User: What is the target here, and what are we starting from? I have these two sequences, numbered sequentially along each chain.
Target sequence: MFKQVFCVLFGMLMLSALSYGKSSKLRPSTNEDDDANLIDLKGKNEEFEKQLLRAHNDLRARHCVSPLRLDKDLSRRAQQQAQRLADSNGMSQSRPSDLGQNMFMKSVFGGRTNEKIHGDEVANEWYRGGKSYNYNRGGFSMETGSFTQLVWKNSQRIGVGIAYTADGQTEYVIAYYSPPGNFGNQYRENVLPAKC
Starting nanobody sequence: QVQLVESGGGVVQAGGSLRLSCAASGSTLSAFTVAWYRQAPGNVRRLVAAIMRYTDKTNYEDSVRGRFTISRDNAENTVSLQMNSLKPEDTAIYYCNVFGGGGSPDSDWNSWGQGTQVTVSS

Computed backbone of the complex, before any changes:
């Protein structure tokens, strides 16, 4: 693996030391190997989910808003959408009308994205949009929308999904939020300055 | 309400060059990772090149590395794909897309654009 996986997140420490390589399709597979791979993948996704939640709640605390809680049904839905993105190579970019959403994509060409991205990296990329947010005017823009959803005061629950393309070159992350953020003219009440 | 329009395709002889452009309205591309995809007849759409948000680091599919260059022009709010030394196997519809934005309930992504056809003849 000579490709450098680079996530555009300032000050983030890359903690993904564990590498999990895909077996060659020439290697015989058994039920035991399939079960072990499934269990390992579930464990890795659950750790990512916890990392992303913790990173959200650290950032939300800076903005004087309550922590989010994980919701299993939201994570199931987020995982389904992440998988649709991975299976369609980014084509299926839709969102349920009843949820807020953040989305992340990272690609490594010429290799496999075997390094698991850390939840801090993803949260900080979404948070970085806040550098251009105008608190006096408020409102939505595509540049700031990931930030405003992340710190949205009235959002209470989060679901997280992560999936990889079949060639292993691209990872997609979906976060769903309920109640949804970025809604109506509620930005001043829901997007508080970082004063805590 | 980001709208993406691809342009710059055409018919060119093998060894020739084309420059594709991805333009956005309703938002600034500088805040996004932008990627070019292509779809050859009878095949799935595949990632070709990407330019990362904030750092502008670039990545390329192996078959185009050294021949294609993705670049960002923030003043024009465009992302371009310079395609040199074109081969018949580069024939495809080329599409751009963006990643990294949060959505509004009233502001979903538009569908993928129509794309721009690139045809490379022998």

Reply: The target is an SCP domain-containing protein from Adineta ricciae, a bdelloid rotifer, and the sequence may be one domain of it. The binder is a nanobody, a single antibody domain that binds mainly through three loops, CDR1 to CDR3. All the structures and binding verdicts here are computed predictions; nothing is measured in a lab.

User: What does the site on the target look like?

Reply: It is mixed. Target residues Met91, Met103, Met105, Phe109, Phe140, Met142 and Tyr172 offer greasy surface. Around them sit charges: Arg95 and Arg128 are positive, while Glu125, Glu143 and Asp167 are negative. The target strand from Gln101 to Ser107 also offers backbone for hydrogen bonds. In the starting model, binder Phe99 in CDR3 packs against Met103, Met105 and Tyr172, binder Arg53 in CDR2 lies against Glu125, and binder Asp108 in CDR3 forms a salt bridge with Arg95.

User: Start with CDR3. Is the N97D + S107Q variant predicted to be the better binder here?

Reply: No, predicted comparable, so the parent stays as it is. In the parent, binder Asn97 only grazes Gly90 and Gln93 of the target, and binder Ser107 has slight contact with Phe140. Asp97 gains a hydrogen bond to Gln93. Gln107 packs against Phe140, and its backbone hydrogen-bonds to Arg95. These look like gains, and the contacts don't explain why they bring no predicted benefit.

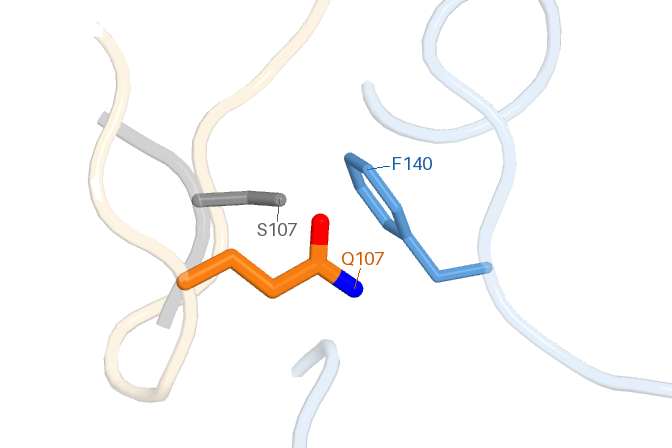
Close-up of S107Q beside target Phe140, with the old side chain in gray, the new one in orange and the target's residues in blue. Throughout, dashed lines are the polar contacts of just the one model drawn; the discussion ignores those that don't recur across predictions.

User: Is the predicted binding to the target lower or higher after Y54E + G100W?

Reply: Lower, by prediction, and the parent is kept. Binder Tyr54, in CDR2, packs on target Arg128; Glu54 swaps that for a salt bridge with the same arginine. In CDR3, binder Gly100 barely meets the target, while Trp100 packs on Phe140 and Met142. The pose shifts, and the backbone pairing between binder Gly103 and target Gln101 is lost. A likely reason is that the bulky tryptophan disturbs the CDR3 fit, but the two mutations can't be separated.

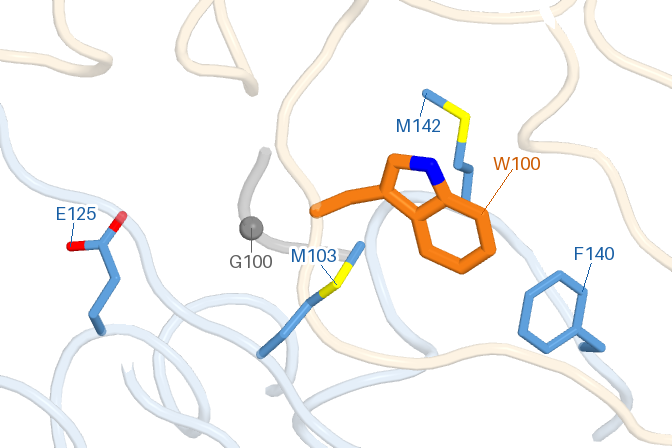
Close-up of G100W near target Met103, Phe140 and Met142.

User: Does Y54F + S104N cost us anything in predicted binding to the target?

Reply: No cost; binding is predicted to hold, though without a gain, so neither mutation is carried forward. Phe54 still packs on target Arg128 and also reaches Glu125. In CDR3, binder Ser104 has a backbone hydrogen bond to Arg95 and a side-chain one to the backbone of Asn182. Asn104 shows neither, packing on Phe140 instead. Perhaps the gain at one position offsets the loss at the other.

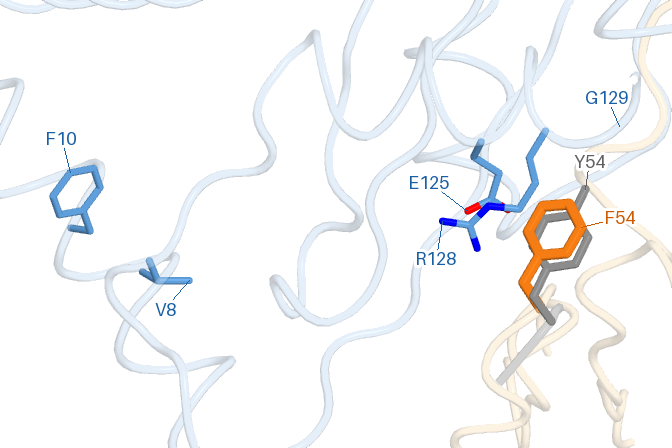
Close-up of Y54F against target Glu125 and Arg128.

User: Is the A50L + Y54V variant predicted to be the better binder here?

Reply: No, predicted worse, and the parent stands. Binder Ala50, in CDR2, has no lasting contact with the target, and Leu50 adds only a light touch on Phe109. Val54 loses the tyrosine's packing on Arg128 altogether. The pose also moves, and binder Phe99 no longer packs on Met103. Valine is probably too small to cover the arginine, though A50L may share the blame.

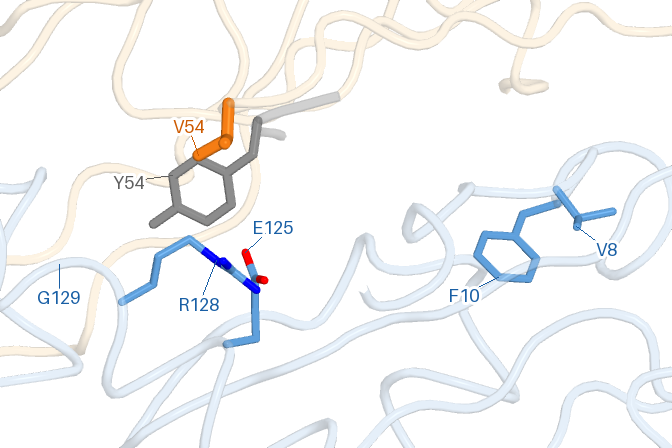
Close-up of Y54V near target Glu125 and Arg128.

User: Is the predicted binding lower or higher after N59F + G102Y?

Reply: Neither; it is predicted to be essentially the same, and the parent is unchanged. Binder Asn59, in CDR2, packs on target Phe109, whereas Phe59 packs on Ser107 and Gln169. In CDR3, binder Gly102 lightly touches several target residues; Tyr102 packs firmly on Gln101, Phe140, Gly145, Gln149 and Asn182. The pose shifts, however, and framework residues Leu47 and Glu61 of the binder lose their packing on Phe109. New contacts seem to be paid for with old ones.

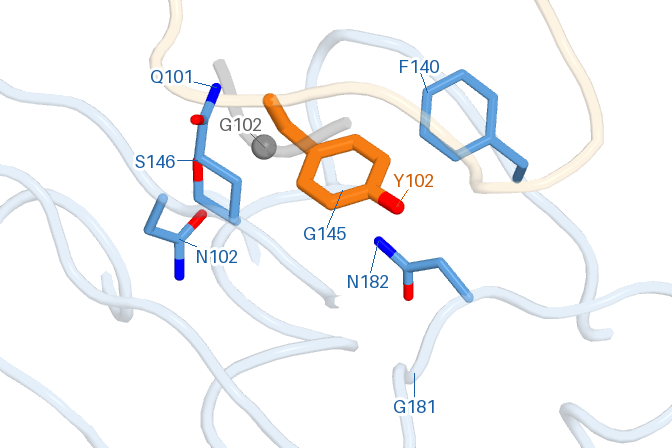
Close-up of G102Y among target Gln101, Phe140, Gly145 and Asn182.

User: Does F32L + Y54F cost us anything in predicted binding?

Reply: No, it is predicted to gain binding, and this variant becomes the new parent, carrying Leu32 and Phe54. Binder residue 32, in CDR1, packs on target Met142 as either phenylalanine or leucine. Phe54 packs on both Glu125 and Arg128, where Tyr54 packed only on Arg128. The wider contact at position 54 may help, but Y54F was merely neutral alongside S104N, so the gain can't be assigned to one mutation.

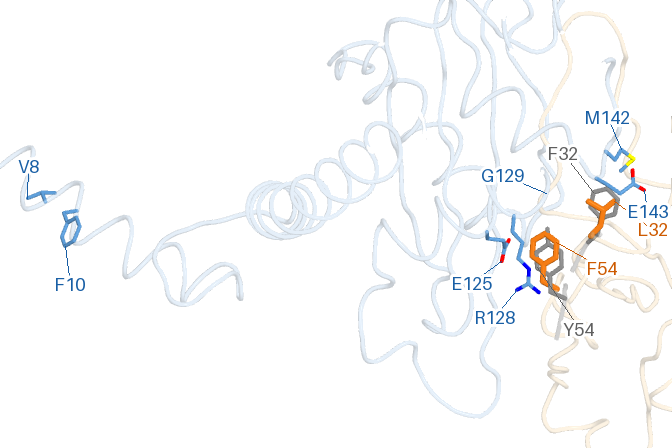
Close-up of F32L and Y54F near target Glu125, Arg128 and Met142.

User: With that parent, is the F54Y + S104W variant predicted to be the better binder?

Reply: No, predicted worse, so Phe54 and Ser104 remain. Tyr54 packs on target Glu125 and Arg128 just as Phe54 does. Trp104 keeps the backbone hydrogen bond to Arg95 and the packing on Phe140, and adds Met142, but the serine side chain's hydrogen bond to the backbone of Asn182 is gone. The pose shifts, and binder Pro105 loses its packing on Pro180 and Asn182. The large tryptophan probably crowds this part of CDR3, though F54Y isn't cleared.

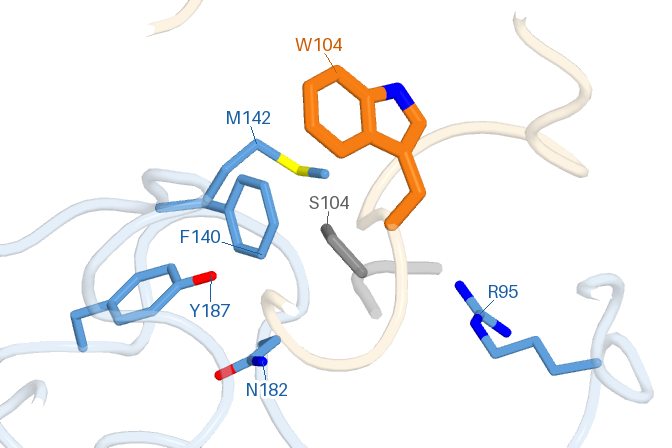
Close-up of S104W near target Arg95, Phe140, Met142 and Asn182.

User: Is the predicted binding lower or higher after R53G + V98P?

Reply: Lower, by prediction; the parent is kept. Binder Arg53, in CDR2, packs on target Glu125 and hydrogen-bonds to the backbone of Glu143. Gly53 has no side chain to do either. In CDR3, Pro98 packs on Met142, which Val98 only brushes, and binder Phe99 picks up Gln93 and Phe104. Those additions don't rescue the variant. Losing a positive charge beside acidic Glu125 is a plausible cause, with V98P as a possible contributor.

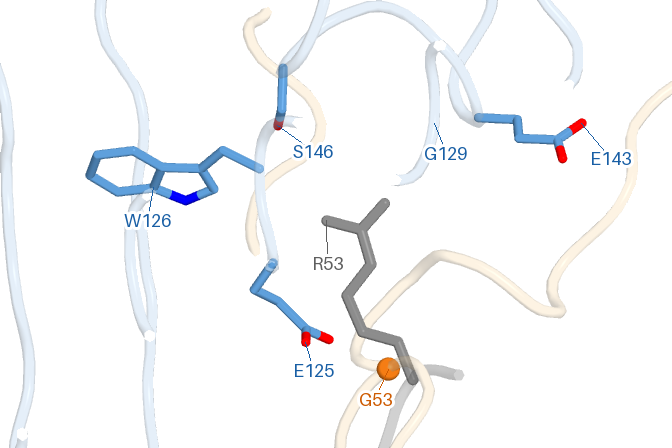
Close-up of R53G beside target Glu125 and Glu143.

User: Does R53S + G102I cost us anything in predicted binding to the target?

Reply: Yes, a large loss of binding is predicted, and the parent stays. Ser53 hydrogen-bonds to target Glu125 but loses the arginine's bond to the backbone of Glu143. Ile102 packs on Arg95 and Met103, where Gly102 made only light contacts. The pose shifts, breaking the backbone pairing between binder Gly103 and target Gln101 and pulling binder Phe54 off Glu125. Serine is shorter than arginine and uncharged, which may matter, but the bulk added at position 102 could matter as much.

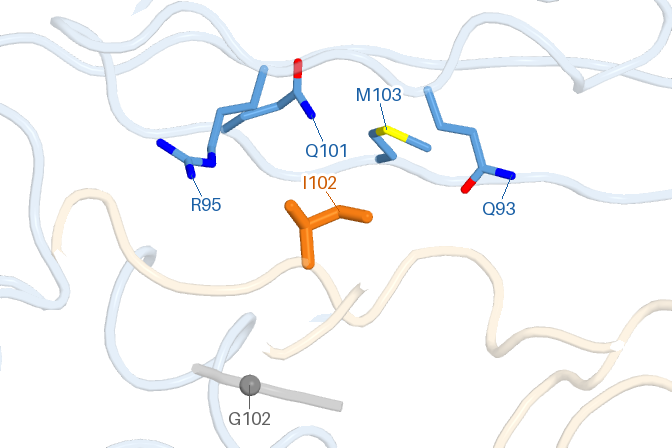
Close-up of G102I near target Arg95, Gln101 and Met103, with the old binder laid onto the new pose.

User: Is the L32N + F99Q variant predicted to be the better binder here?

Reply: No, predicted worse, and the parent carries on. Binder Leu32 packs on target Met142, and Asn32 only skims it. Binder Phe99, in CDR3, packs on Gly90, Met103, Met105 and Tyr172; Gln99 keeps just the two methionines. Both mutations put a polar side chain against greasy surface, which likely explains the drop, though not how it divides between them.

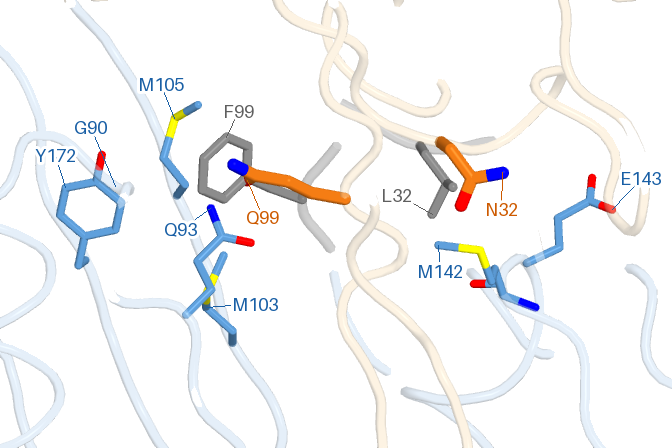
Close-up of L32N and F99Q near target Met103, Met105, Met142 and Tyr172.

User: Is the predicted binding lower or higher after F54P + D106P?

Reply: Much lower, by prediction, so the parent is retained. Pro54 gives up the packing on target Arg128 and hardly meets Glu125. In CDR3, binder Asp106 hydrogen-bonds to the backbone of Gly184, and Pro106 can't replace that bond. Binder Gly103 and Ser104 also lose their hydrogen bonds to Asn182. Proline is rigid and lacks an aromatic ring, so it probably suits neither position, but the shares are unknown.

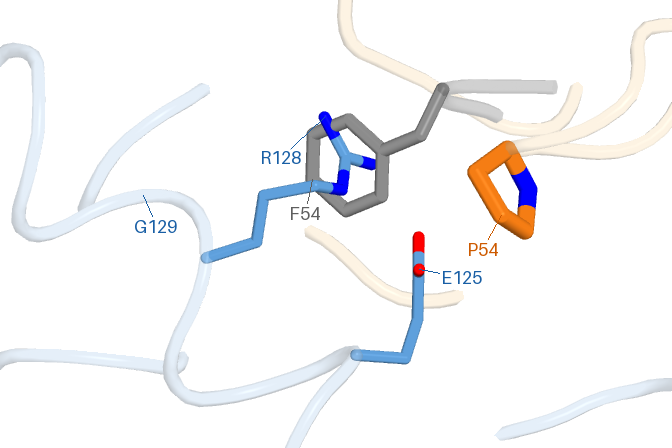
Close-up of F54P near target Glu125 and Arg128.

User: Does F54I + W109G cost us anything in predicted binding?

Reply: Yes, a large loss is predicted, and the parent stays. Ile54 still packs on target Glu125 but no longer on Arg128. In CDR3, binder Trp109 packs on Met142, and Gly109 makes no steady contact at all. The backbone pairing between binder Gly103 and target Gln101 disappears too. Removing a large aromatic side chain from a greasy patch is a likely contributor, with F54I possibly adding to it.

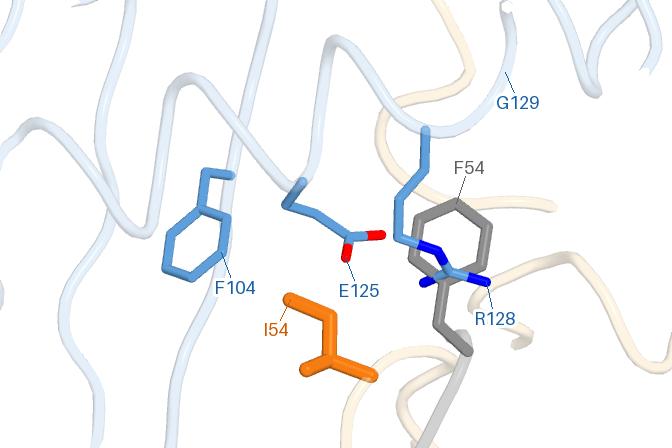
Close-up of F54I near target Glu125 and Arg128.

User: Is the M52Q + S107D variant predicted to be the better binder here?

Reply: Yes, predicted better, and it becomes the parent, now with Gln52 and Asp107 as well as Leu32 and Phe54. Binder Met52, in CDR2, only grazes target Met105 and Ser107. Gln52 hydrogen-bonds to the backbone of Met105 and to Glu125. In CDR3, Asp107 gains a backbone hydrogen bond to Arg95, which Ser107 only touched. A polar side chain at position 52 plausibly suits these polar partners, but the two mutations were not tested apart.

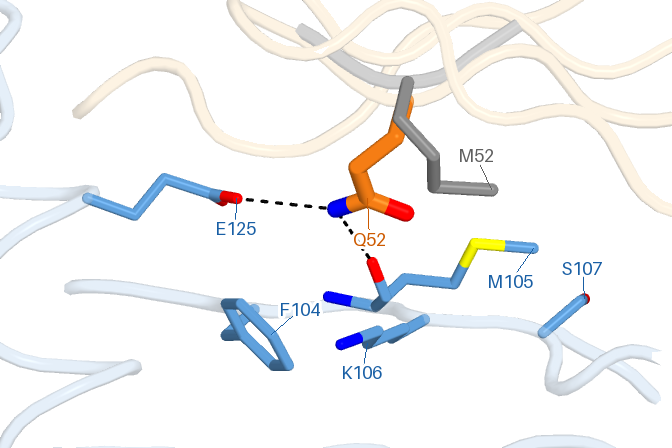
Close-up of M52Q near target Met105 and Glu125.

User: Is the predicted binding lower or higher after G103D + S104G?

Reply: Neither; it is predicted to be essentially the same, and the parent keeps Gly103 and Ser104. Asp103 forms a salt bridge with target Arg95, a natural pairing of opposite charges, but the backbone hydrogen bond from Gly103 to Asn182 is lost. Gly104 gives up the serine's hydrogen bonds to Arg95 and Asn182 and its packing on Phe140. The new salt bridge may roughly offset those losses.

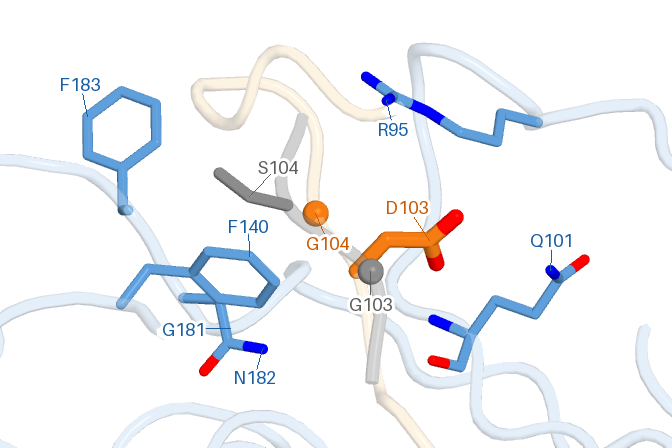
Close-up of G103D and S104G near target Arg95, Phe140 and Asn182.

User: Does T58N + G102E cost us anything in predicted binding to the target?

Reply: Yes, binding is predicted to be lost, and the parent is unchanged. Binder Thr58, in CDR2, lightly touches target Phe109, and Asn58 loses even that. Glu102 hydrogen-bonds to Gln101 and to the backbone of Met103, yet hydrogen bonds from binder Gly103 and Ser104 to Asn182, and from Asp106 to Gly184, all vanish. The larger side chain may gain its contacts at its neighbors' expense.

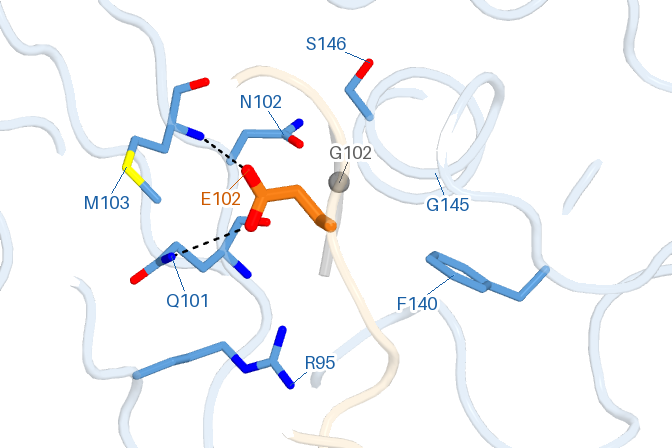
Close-up of G102E near target Gln101, Asn102 and Met103.

User: Is the L32F + G103T variant predicted to be the better binder here?

Reply: Yes, predicted better, and it becomes the parent. Phe32 packs on target Met142, as Leu32 did. Thr103 keeps the glycine's backbone hydrogen bond to Asn182, pairs backbone to backbone with Gln101, and adds packing and a hydrogen bond on Arg95. The pose shifts, and binder Arg46, in the framework, gains a salt bridge with Asp167, while a few lesser contacts fade. A small polar side chain at 103 plausibly suits Arg95, though L32F may also contribute.

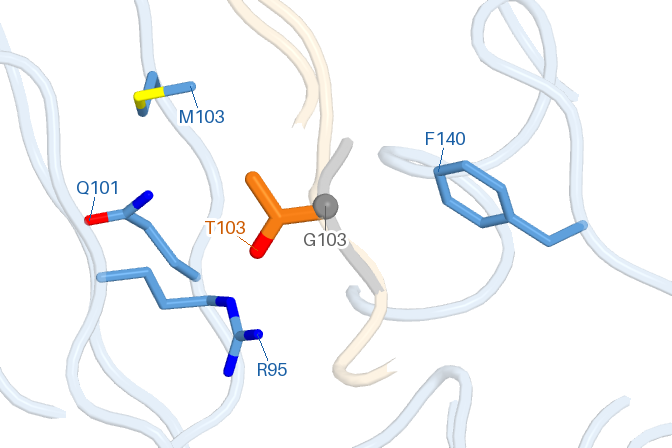
Close-up of G103T near target Arg95 and Gln101.

User: So which design is the overall best, and how does it differ from the start?

Reply: It is this latest parent, predicted to bind far better than the start. It carries Y54F, M52Q, G103T and S107D; position 32 is phenylalanine again, as at the beginning.
Final nanobody sequence: QVQLVESGGGVVQAGGSLRLSCAASGSTLSAFTVAWYRQAPGNVRRLVAAIQRFTDKTNYEDSVRGRFTISRDNAENTVSLQMNSLKPEDTAIYYCNVFGGGTSPDDDWNSWGQGTQVTVSS

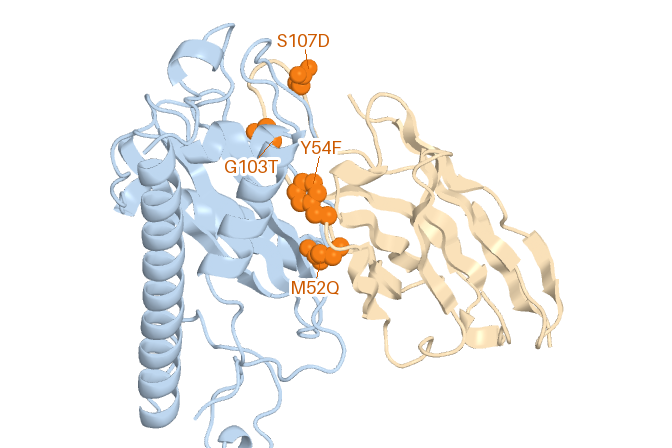
The whole final complex, with the target in pale blue, the binder in pale orange and the side chains that differ from the start as orange spheres.

User: What does this target want from a binder?

Reply: The predictions favor greasy side chains where the target is greasy. Binder Phe99 covers Met103, Met105 and Tyr172, while Trp109 and residue 32 cover Met142. Position 32 accepts phenylalanine or leucine; the variants with polar residues at 32 and 99, or with glycine at 109, all fare worse.

In CDR2, they favor an aromatic residue at 54, over Glu125 and Arg128. Phenylalanine is in the best design, though its edge over tyrosine is uncertain; the variants with glutamate, valine, isoleucine or proline there all do worse. Arginine at 53 is best kept beside Glu125, since both variants that replace it lose predicted binding. Glutamine at 52 looks useful for its hydrogen bonds to Glu125 and the backbone of Met105.

In CDR3, the favored choices are small or polar: threonine at 103 and aspartate at 107, both near Arg95, and serine at 104, where tryptophan appears in a weaker variant. Keep glycine at 102, because tyrosine brings no gain and the isoleucine and glutamate variants fare worse. Be wary of tryptophan at 100 and proline at 106.

Most mutations were tried in pairs, so these are leanings rather than proofs. One caution recurs: a new contact is worth little if it costs the CDR3 hydrogen bonds to Gln101 and Asn182.